# Side-chain changes in a minibinder against an HTH-like domain

The surface covered by the binder is made of helices, an adjoining loop and the C-terminal strand of an HTH-like domain-containing protein from Flavobacteriales. The binder is an 82-residue miniprotein. All structures and binding effects here are predicted from modelled interfaces, not measured.

Target: MEIKELSDILSHNYTNAYNGEKVVQIHLFGIKYGEIIRKEKYSSKDIINQSGLNESYVTELNKGIKLREKVVFENDELELNNLGKILKDNYENAKNGETVSSIYLFGIKYGKLIKTKNYSINEIISISEINDSYFAELNKGIKLSEYITIK

Starting binder: SEEERDRRFGAAFNAALEIALEAAKRAARARREGTSADEEVADLRRELAELNAVFSILPDGGYLLTIIDPSPEEMEFDIHVN

Co-folded model of the target and the binder:
């Protein structure tokens, strides 16, 4: 996505916003496109200037971009915590003799997610409160997830 | 100990998965080379049978592992190889 396209979107959203909602539209734009803006290393000042907006709005665009980053960080924290809780529940609710199998199954089920997000296996285990020596079993399940899908 | 027993049972479960993955790799190689996939995996199928597991080569060319015991409910796994 080119900087001109982003600037045209911002100009459109700002112009069509009701009075009292124009700054909200700048914040929402920063939330929606903040990852692209950071990845492509576009200048917030250049985006604002090309949009034809007052230069004072550069601060508001940056607030939206930073808010996106905070939301992503908080969502990842919640996801990591939920993974640990799922592992704990699967381990505790497993049938007699199947407790360790549940660790392999968890690794197979969530392994692609864990690898994609680069979540720490040790942190997942810590949150789950299972014995940290189960690192080996969980790691094997995660590796198997590349080849095996639970049906 | 209970933990030691659970680890041995989990290791058998993992062994079934790893044997099935090896069987799928052999079957895929046999298909590429024009040899019998069923003959190439026969020993691995016998090992899996001792673990109450069945490795299947599907008509569409896919690979399936079914683990039967001790659950009243079967577990099935799709295995993905080249």
């Amino acid at each position: 996505m080119e900087i001109k396209e982003l600037s045209d979107i911002l100009s459109h959203n700002y112009t069509n916003a009701y009075n009292g909602e124009k700054v909200v539209q700048i914040h929402l734009f920063g939330i929606k496109y903040g990852e692209i803006i950071r990845k492509e290393k576009y200048s917030s000042k250049d985006i604002i200037n090309q949009s034809g907006l007052n230069e004072s709005y550069v601060t508001e665009l940056n607030k939206g971009i930073k808010l996106r980053e905070k939301v992503v960080f908080e969502n990842d924290e919640l996801e990591l915590n939920n993974l640990g809780k799922i592992l704990k529940d699967n381990y505790e609710n497993a049938k007699n003799g199947e407790t360790v199998s549940s660790i392999y199954l968890f690794g197979i089920k969530y392994g692609k997610l864990i690898k994609t997000k680069n979540y720490s296996i040790n942190e997942i285990i810590s949150i789950s409160e299972i014995n940290d020596s189960y690192f080996a079993e969980l790691n094997k399940g995660i590796k198997l997830s590349e080849y095996i899908t639970i049906k | 100990s209970e933990e030691e027993r659970d680890r041995r049972f989990g290791a058998a479960f993992n062994a079934a998965l790893e044997i099935a993955l090896e069987a799928a790799k052999r079957a895929a190689r046999a298909r590429r080379e024009g040899t019998s996939a069923d003959e190439e995996v026969a020993d691995l199928r016998r090992e899996l049978a001792e673990l109450n597991a069945v490795f299947s080569i599907l008509p569409d060319g896919g690979y399936l592992l079914t683990i039967i015991d001790p659950s009243p409910e079967e577990m099935e796994f799709d295995i993905h190889v080249n």

Each step changes the binder and is compared with the working design, the best so far.

## Leu17→Ala

Leu17, in the binder's first helix, packs against target Leu144 and Ile148. Leu17→Ala probably impairs binding severely. No reliable complex emerges, presumably because a methyl group cannot fill this hydrophobic patch.

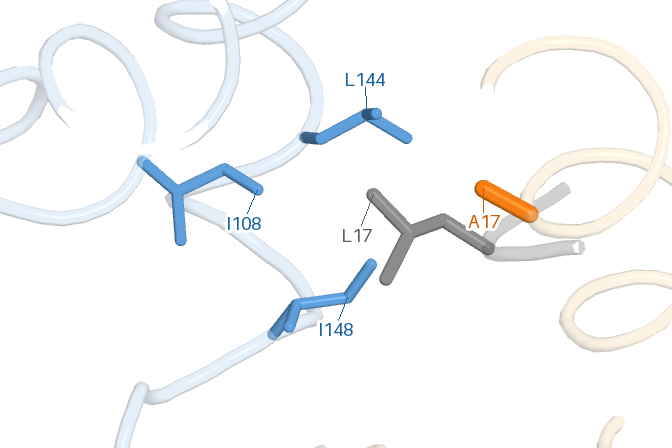
Leu17→Ala near target Ile108, Leu144 and Ile148, with the old side chain gray, the new one orange and target residues blue. Only one of the repeated predictions is pictured each time, with dashes for its possible hydrogen bonds; the discussion ignores those that don't recur across predictions.

## Asp6→His/Phe13→Leu/Phe77→Tyr/Asp78→Lys

In the helix, Asp6 hydrogen-bonds to target Thr99, and Phe13 contacts target Ser101, Tyr104 and Leu105. In the third strand, Phe77 meets target Leu105, Ile148 and Ile150, while Asp78 salt-bridges target Lys151. With all four replaced, binding is expected to decrease sharply. The pose becomes uncertain. A buried hydroxyl or lysine–lysine repulsion could contribute, but neither is isolated.

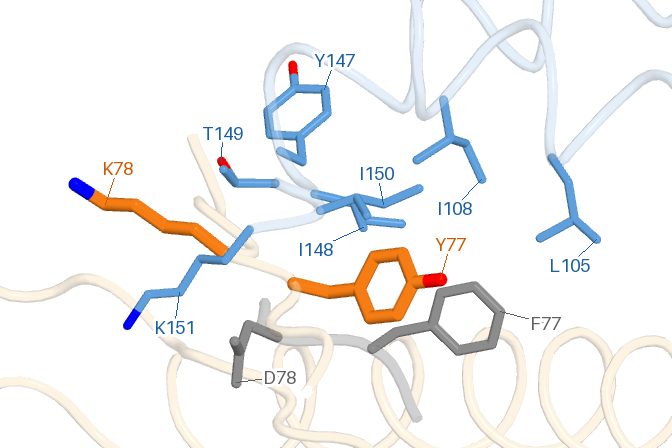
Phe77→Tyr/Asp78→Lys near target Leu105, Ile148, Ile150 and Lys151.

## Arg7→Lys/Asp78→Asn

Helical Arg7 engages target Ser133, Tyr134 and Glu137; Asp78 pairs with target Thr149 and Lys151. With Arg7→Lys/Asp78→Asn, the binder appears to bind less tightly in the model. Lys7 only grazes target Val100, and Asn78 keeps just the backbone bond to Thr149. A new salt bridge from binder Glu18 to target Lys140 seemingly cannot compensate.

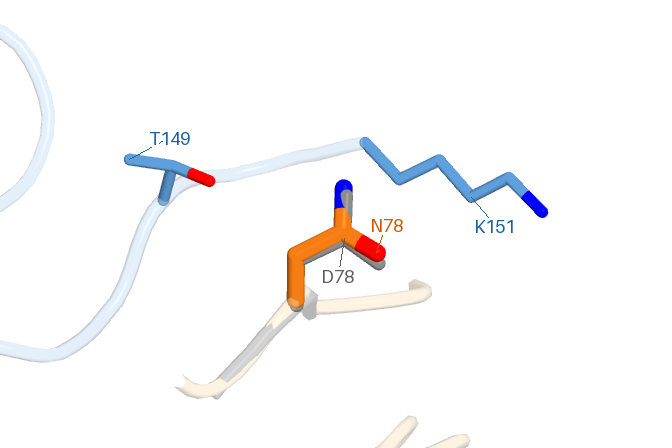
Asp78→Asn beside target Thr149 and Lys151.

## Asn14→Leu/Ala28→Glu

Asn14 rests on target Tyr104, whereas Ala28, further along the helix, has no steady contact. For predicted binding, Asn14→Leu/Ala28→Glu is harmful. Leu14 additionally reaches target Lys140, and binder Asp6 gains backbone partners, but binder Arg7 and Phe9 lose contacts. These losses may outweigh the gains; which change causes them is unclear.

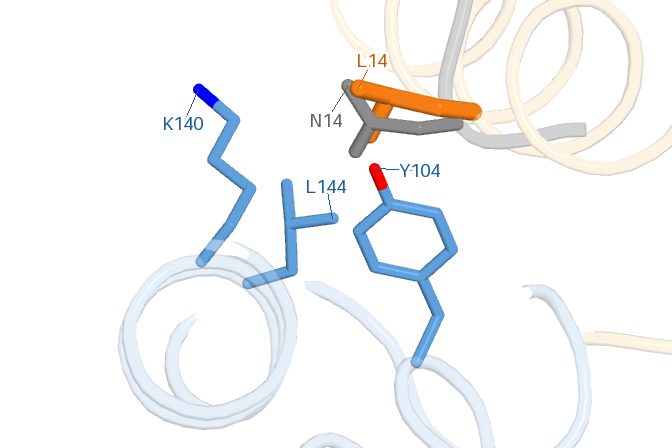
Asn14→Leu among target Tyr104, Lys140 and Leu144.

## Gly10→Tyr/Leu64→Gln

Helical Gly10 lies just against target Val100, Ser101 and Tyr104; Leu64, in the second strand, contacts target Lys151. Should the binder carry both replacements, its predicted affinity will fall steeply. No dependable pose remains. Tyrosine probably lacks room where glycine lets the helix approach closely, although Gln64 may contribute.

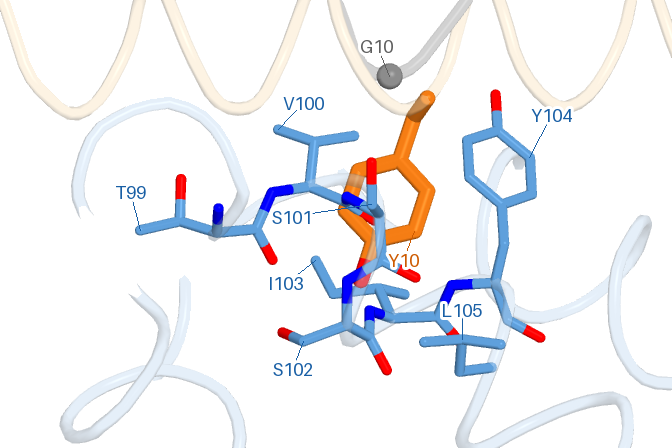
Gly10→Tyr overlaid on the earlier pose, near target Val100, Ser101 and Tyr104.

## Glu76→Arg/Phe77→Glu/Asp78→Val/Ile79→Glu

This binder strand runs alongside the target's: Glu76 and Asp78 bond to the backbone of Lys151 and Thr149, Phe77 fills the hydrophobic patch, and Ile79 brushes Tyr147 and Ile148. Replacing all four probably impairs binding greatly. The model finds no convincing arrangement. Placing charge among nonpolar side chains, as Glu77 would, is one plausible cause.

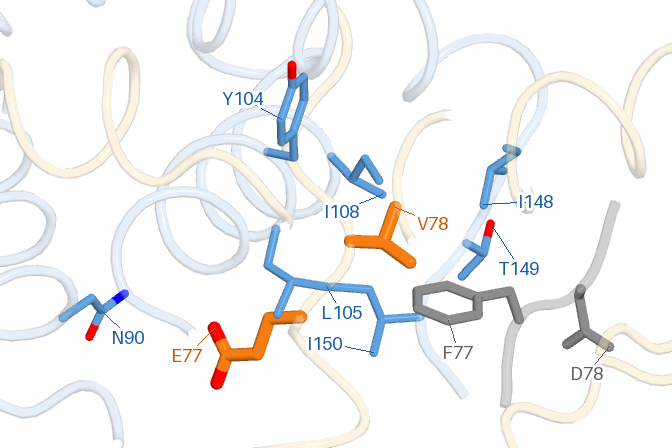
Phe77→Glu/Asp78→Val overlaid on the earlier pose, near target Leu105, Ile148, Thr149 and Ile150.

## Pro70→Gln

Pro70, in a binder loop, lightly touches target Glu98. With Pro70→Gln, binding is expected to increase, and this variant becomes the working design. Gln70 only skims target Glu98 and Ser101, so contacts hardly explain the gain; removing proline may let the loop settle better.

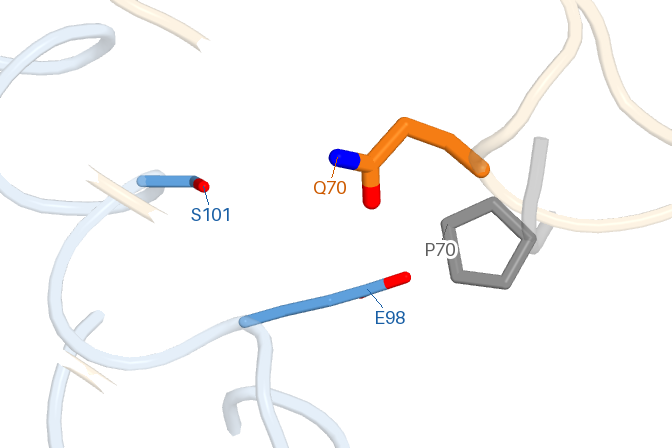
Pro70→Gln near target Glu98 and Ser101.

## Arg5→Leu/Asp6→Ser/Phe13→Met/Asn14→Leu

In the working design's helix, Arg5 has no steady partner. Asp6 bonds to target Gly97 and Thr99, Phe13 covers target Ser101, Tyr104 and Leu105, and Asn14 meets target Tyr104 and Lys140. With these four changes, the modelled binder appears to bind more tightly, and all are carried forward.

Leu5 now packs on target Gly97, and Ser6 keeps the Thr99 bond while adding target Val100. Met13 and Leu14 retain their predecessors' partners, and binder Glu2 reaches target Asn96. A closer fit against the target loop may be responsible, though no single change can be credited.

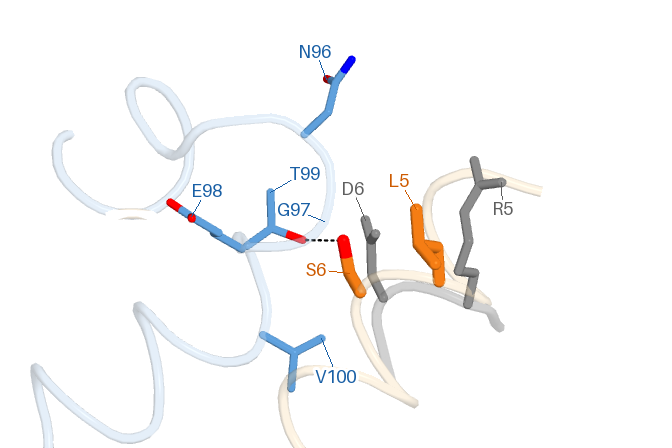
Arg5→Leu/Asp6→Ser against target Asn96 through Val100.

## Glu2→Ser/Ser6→Ile/Leu17→Trp/Ser71→Lys

Glu2 touches target Asn96, Ser6 bonds to target Thr99, Leu17 meets target Leu144 and Ile148, and loop residue Ser71 grazes target Lys95 and Glu98. For predicted binding, this set is very harmful. No credible complex forms. Ile6 cannot supply a side-chain hydrogen bond and Trp17 may overfill its patch, but their effects are inseparable here.

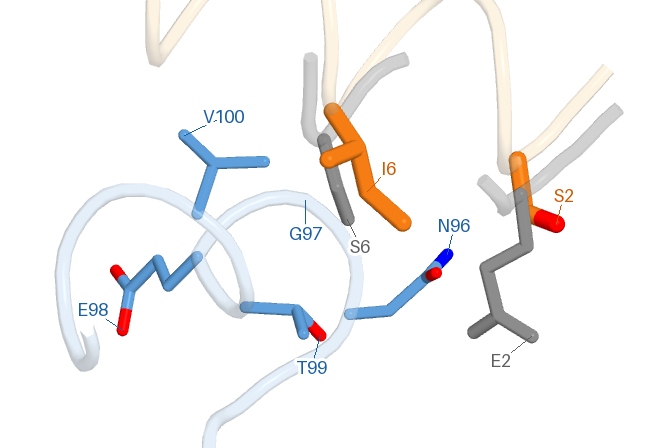
Glu2→Ser/Ser6→Ile near target Asn96 through Val100.

## Glu3→Met/Ile79→Val

Helical Glu3 and strand residue Ile79 lightly contact target Tyr134 and Tyr147, respectively. Should the binder carry Glu3→Met/Ile79→Val, its computed affinity will fall. Met3 skims target Tyr91 and Tyr134, Val79 packs on target Ile148, and binder Ser6 loses target Val100. These small shifts do not clearly explain the decline.

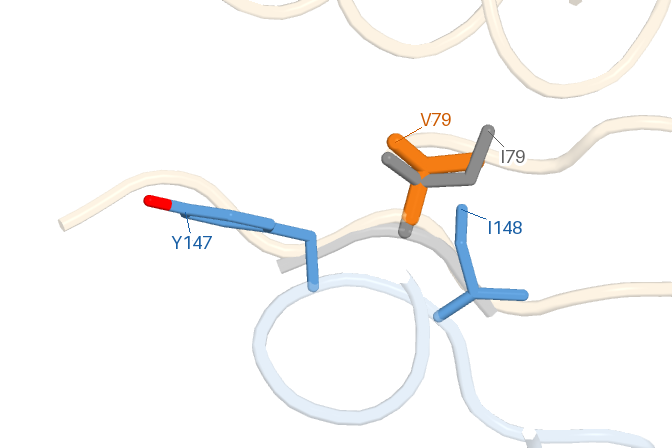
Ile79→Val beside target Tyr147 and Ile148.

## Ser6→Leu/Leu14→Ser

Ser6 nestles against target Gly97, Thr99 and Val100, and Leu14 against target Tyr104 and Lys140. Ser6→Leu/Leu14→Ser probably weakens binding greatly. Ser14 gains a hydrogen bond to Lys140, but Leu6 retains only Gly97, and binder Glu2 leaves target Asn96. The helix's N-terminal end seems to be dislodged.

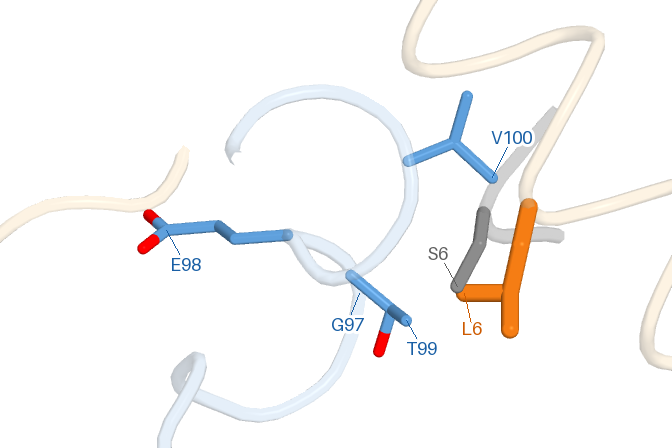
Ser6→Leu near target Gly97, Glu98, Thr99 and Val100.

## Ser6→Leu

Here only Ser6, the hydrogen-bond partner of target Thr99, changes. Binding is expected to drop far below that of the working design. Leu6 scarcely reaches target Thr99 and Val100, and binder Glu2 again loses target Asn96. This change alone can thus account for a large loss, suggesting that the site needs a small polar side chain.

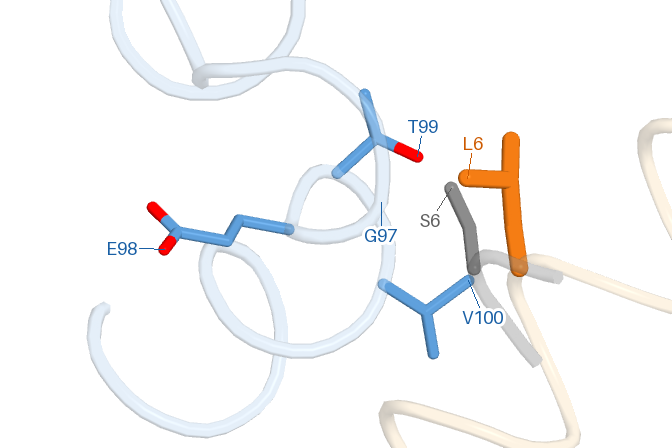
Ser6→Leu alone, near target Gly97, Thr99 and Val100.

## Glu2→Leu/Gly10→Val

Glu2 contacts target Asn96, and Gly10 faces target Val100, Ser101 and Tyr104. With Glu2→Leu/Gly10→Val, the binder appears in the model to bind far less tightly. Its placement becomes unreliable. As with tyrosine, crowding at position 10 is plausible, although neither replacement is tested alone.

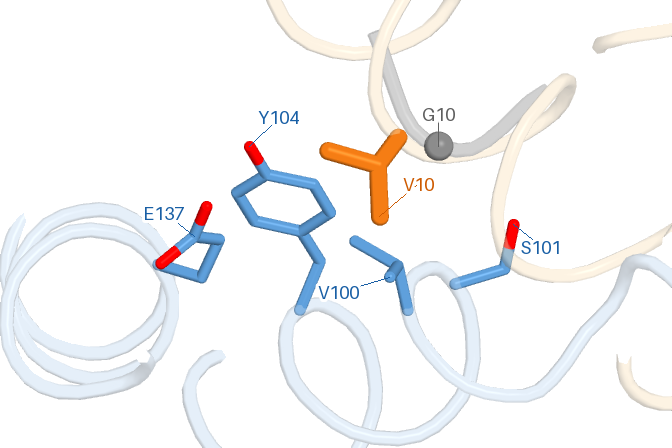
Gly10→Val overlaid on the earlier pose, near target Val100, Ser101, Tyr104 and Glu137.

## Glu18→Gln

Helical Glu18 forms a salt bridge with target Lys140. For predicted binding, Glu18→Gln is essentially inconsequential, and the working design keeps Glu18. Gln18 has no steady partner, so the bridge probably contributes little, as is common for solvent-exposed ion pairs.

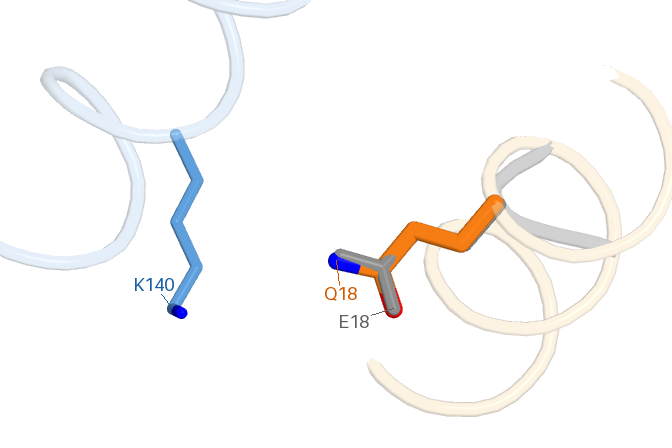
Glu18→Gln near target Lys140.

## Gln70→Leu/Ser71→Gln

In the binder loop, Gln70 now lacks a steady partner, and Ser71 grazes target Lys95 and Glu98. Should the binder carry Gln70→Leu/Ser71→Gln, its predicted affinity will rise, and the working design adopts both.

Leu70 packs on target Gly97 and Glu98, bonding to the latter through its backbone. Gln71 contacts target Lys95 and hydrogen-bonds to Glu98. Binder Asp69 and Phe9 also meet Glu98. Together, nonpolar packing and a longer polar side chain seem to fasten the two loops.

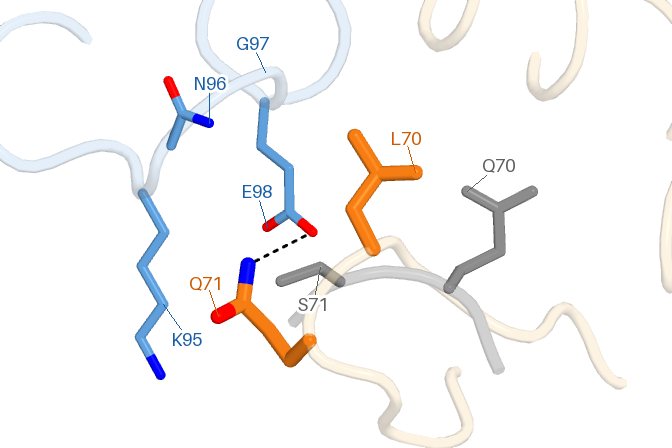
Gln70→Leu/Ser71→Gln against target Lys95, Asn96, Gly97 and Glu98.

## Glu18→Thr/Asp69→Pro

Glu18 now brushes target Leu144, while loop residue Asp69 packs on target Glu98 despite their like charges. Glu18→Thr/Asp69→Pro probably impairs binding severely. Thr18 has no steady contact, Pro69 hardly reaches Glu98, and binder Gln71 loses its hydrogen bond there. Since position 18 tolerates glutamine, loop distortion by proline is the likelier, though unproven, cause.

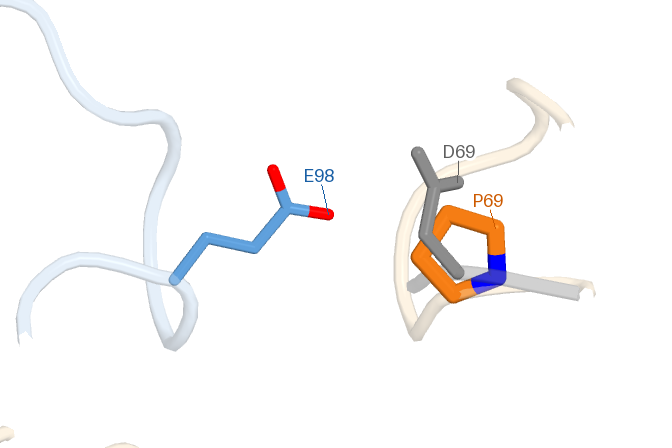
Glu18→Thr/Asp69→Pro's loop change, Asp69→Pro, beside target Glu98.

## Leu70→Glu/Asp78→Glu

Leu70 lies on target Gly97 and Glu98, and Asp78 salt-bridges target Lys151. With Leu70→Glu/Asp78→Glu, binding is expected to decrease. Glu70 has no lasting contact, perhaps being repelled by Glu98, and neighbouring loop contacts loosen. Glu78 keeps the backbone bond to target Thr149 but loses the salt bridge, suggesting that length matters as well as charge.

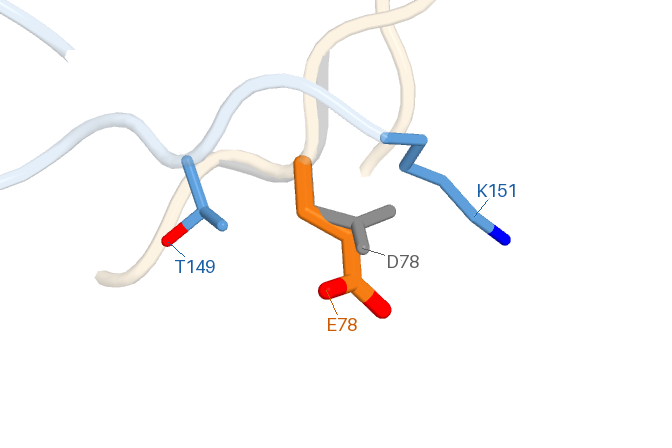
Asp78→Glu beside target Thr149 and Lys151.

## What the target asks of a binder

The best design carries Arg5→Leu/Asp6→Ser/Phe13→Met/Asn14→Leu/Pro70→Leu/Ser71→Gln. Its interface is confidently modelled, and it is predicted to bind far better than the start.

Final binder: SEEELSRRFGAAMLAALEIALEAAKRAARARREGTSADEEVADLRRELAELNAVFSILPDGGYLLTIIDLQPEEMEFDIHVN

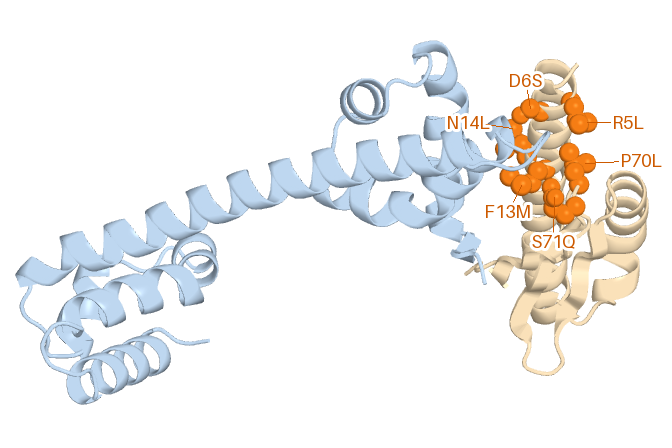
The final complex, with the target pale blue, the binder pale orange and side chains that differ from the start as orange spheres.

The predictions favor a hydrophobic centre, with binder Met13, Leu14, Leu17, Leu21 and Phe77 covering target Tyr104, Leu105, Leu144, Tyr147, Ile148 and Ile150. Beside it, binder Glu76, Asp78 and His80 pair with the target's terminal backbone, and aspartate best reaches target Lys151. Against the target loop, they favor a small polar residue at binder position 6, leucines at 5 and 70, and glutamine at 71. Glycine appears to suit position 10, while the charge at 18 seems dispensable.

The clearest changes to avoid are shrinking Leu17 to alanine and putting leucine at 6. Evidence from combined changes also cautions against bulk at 10 or 17, proline at 69, and acidic side chains at 70 or 77.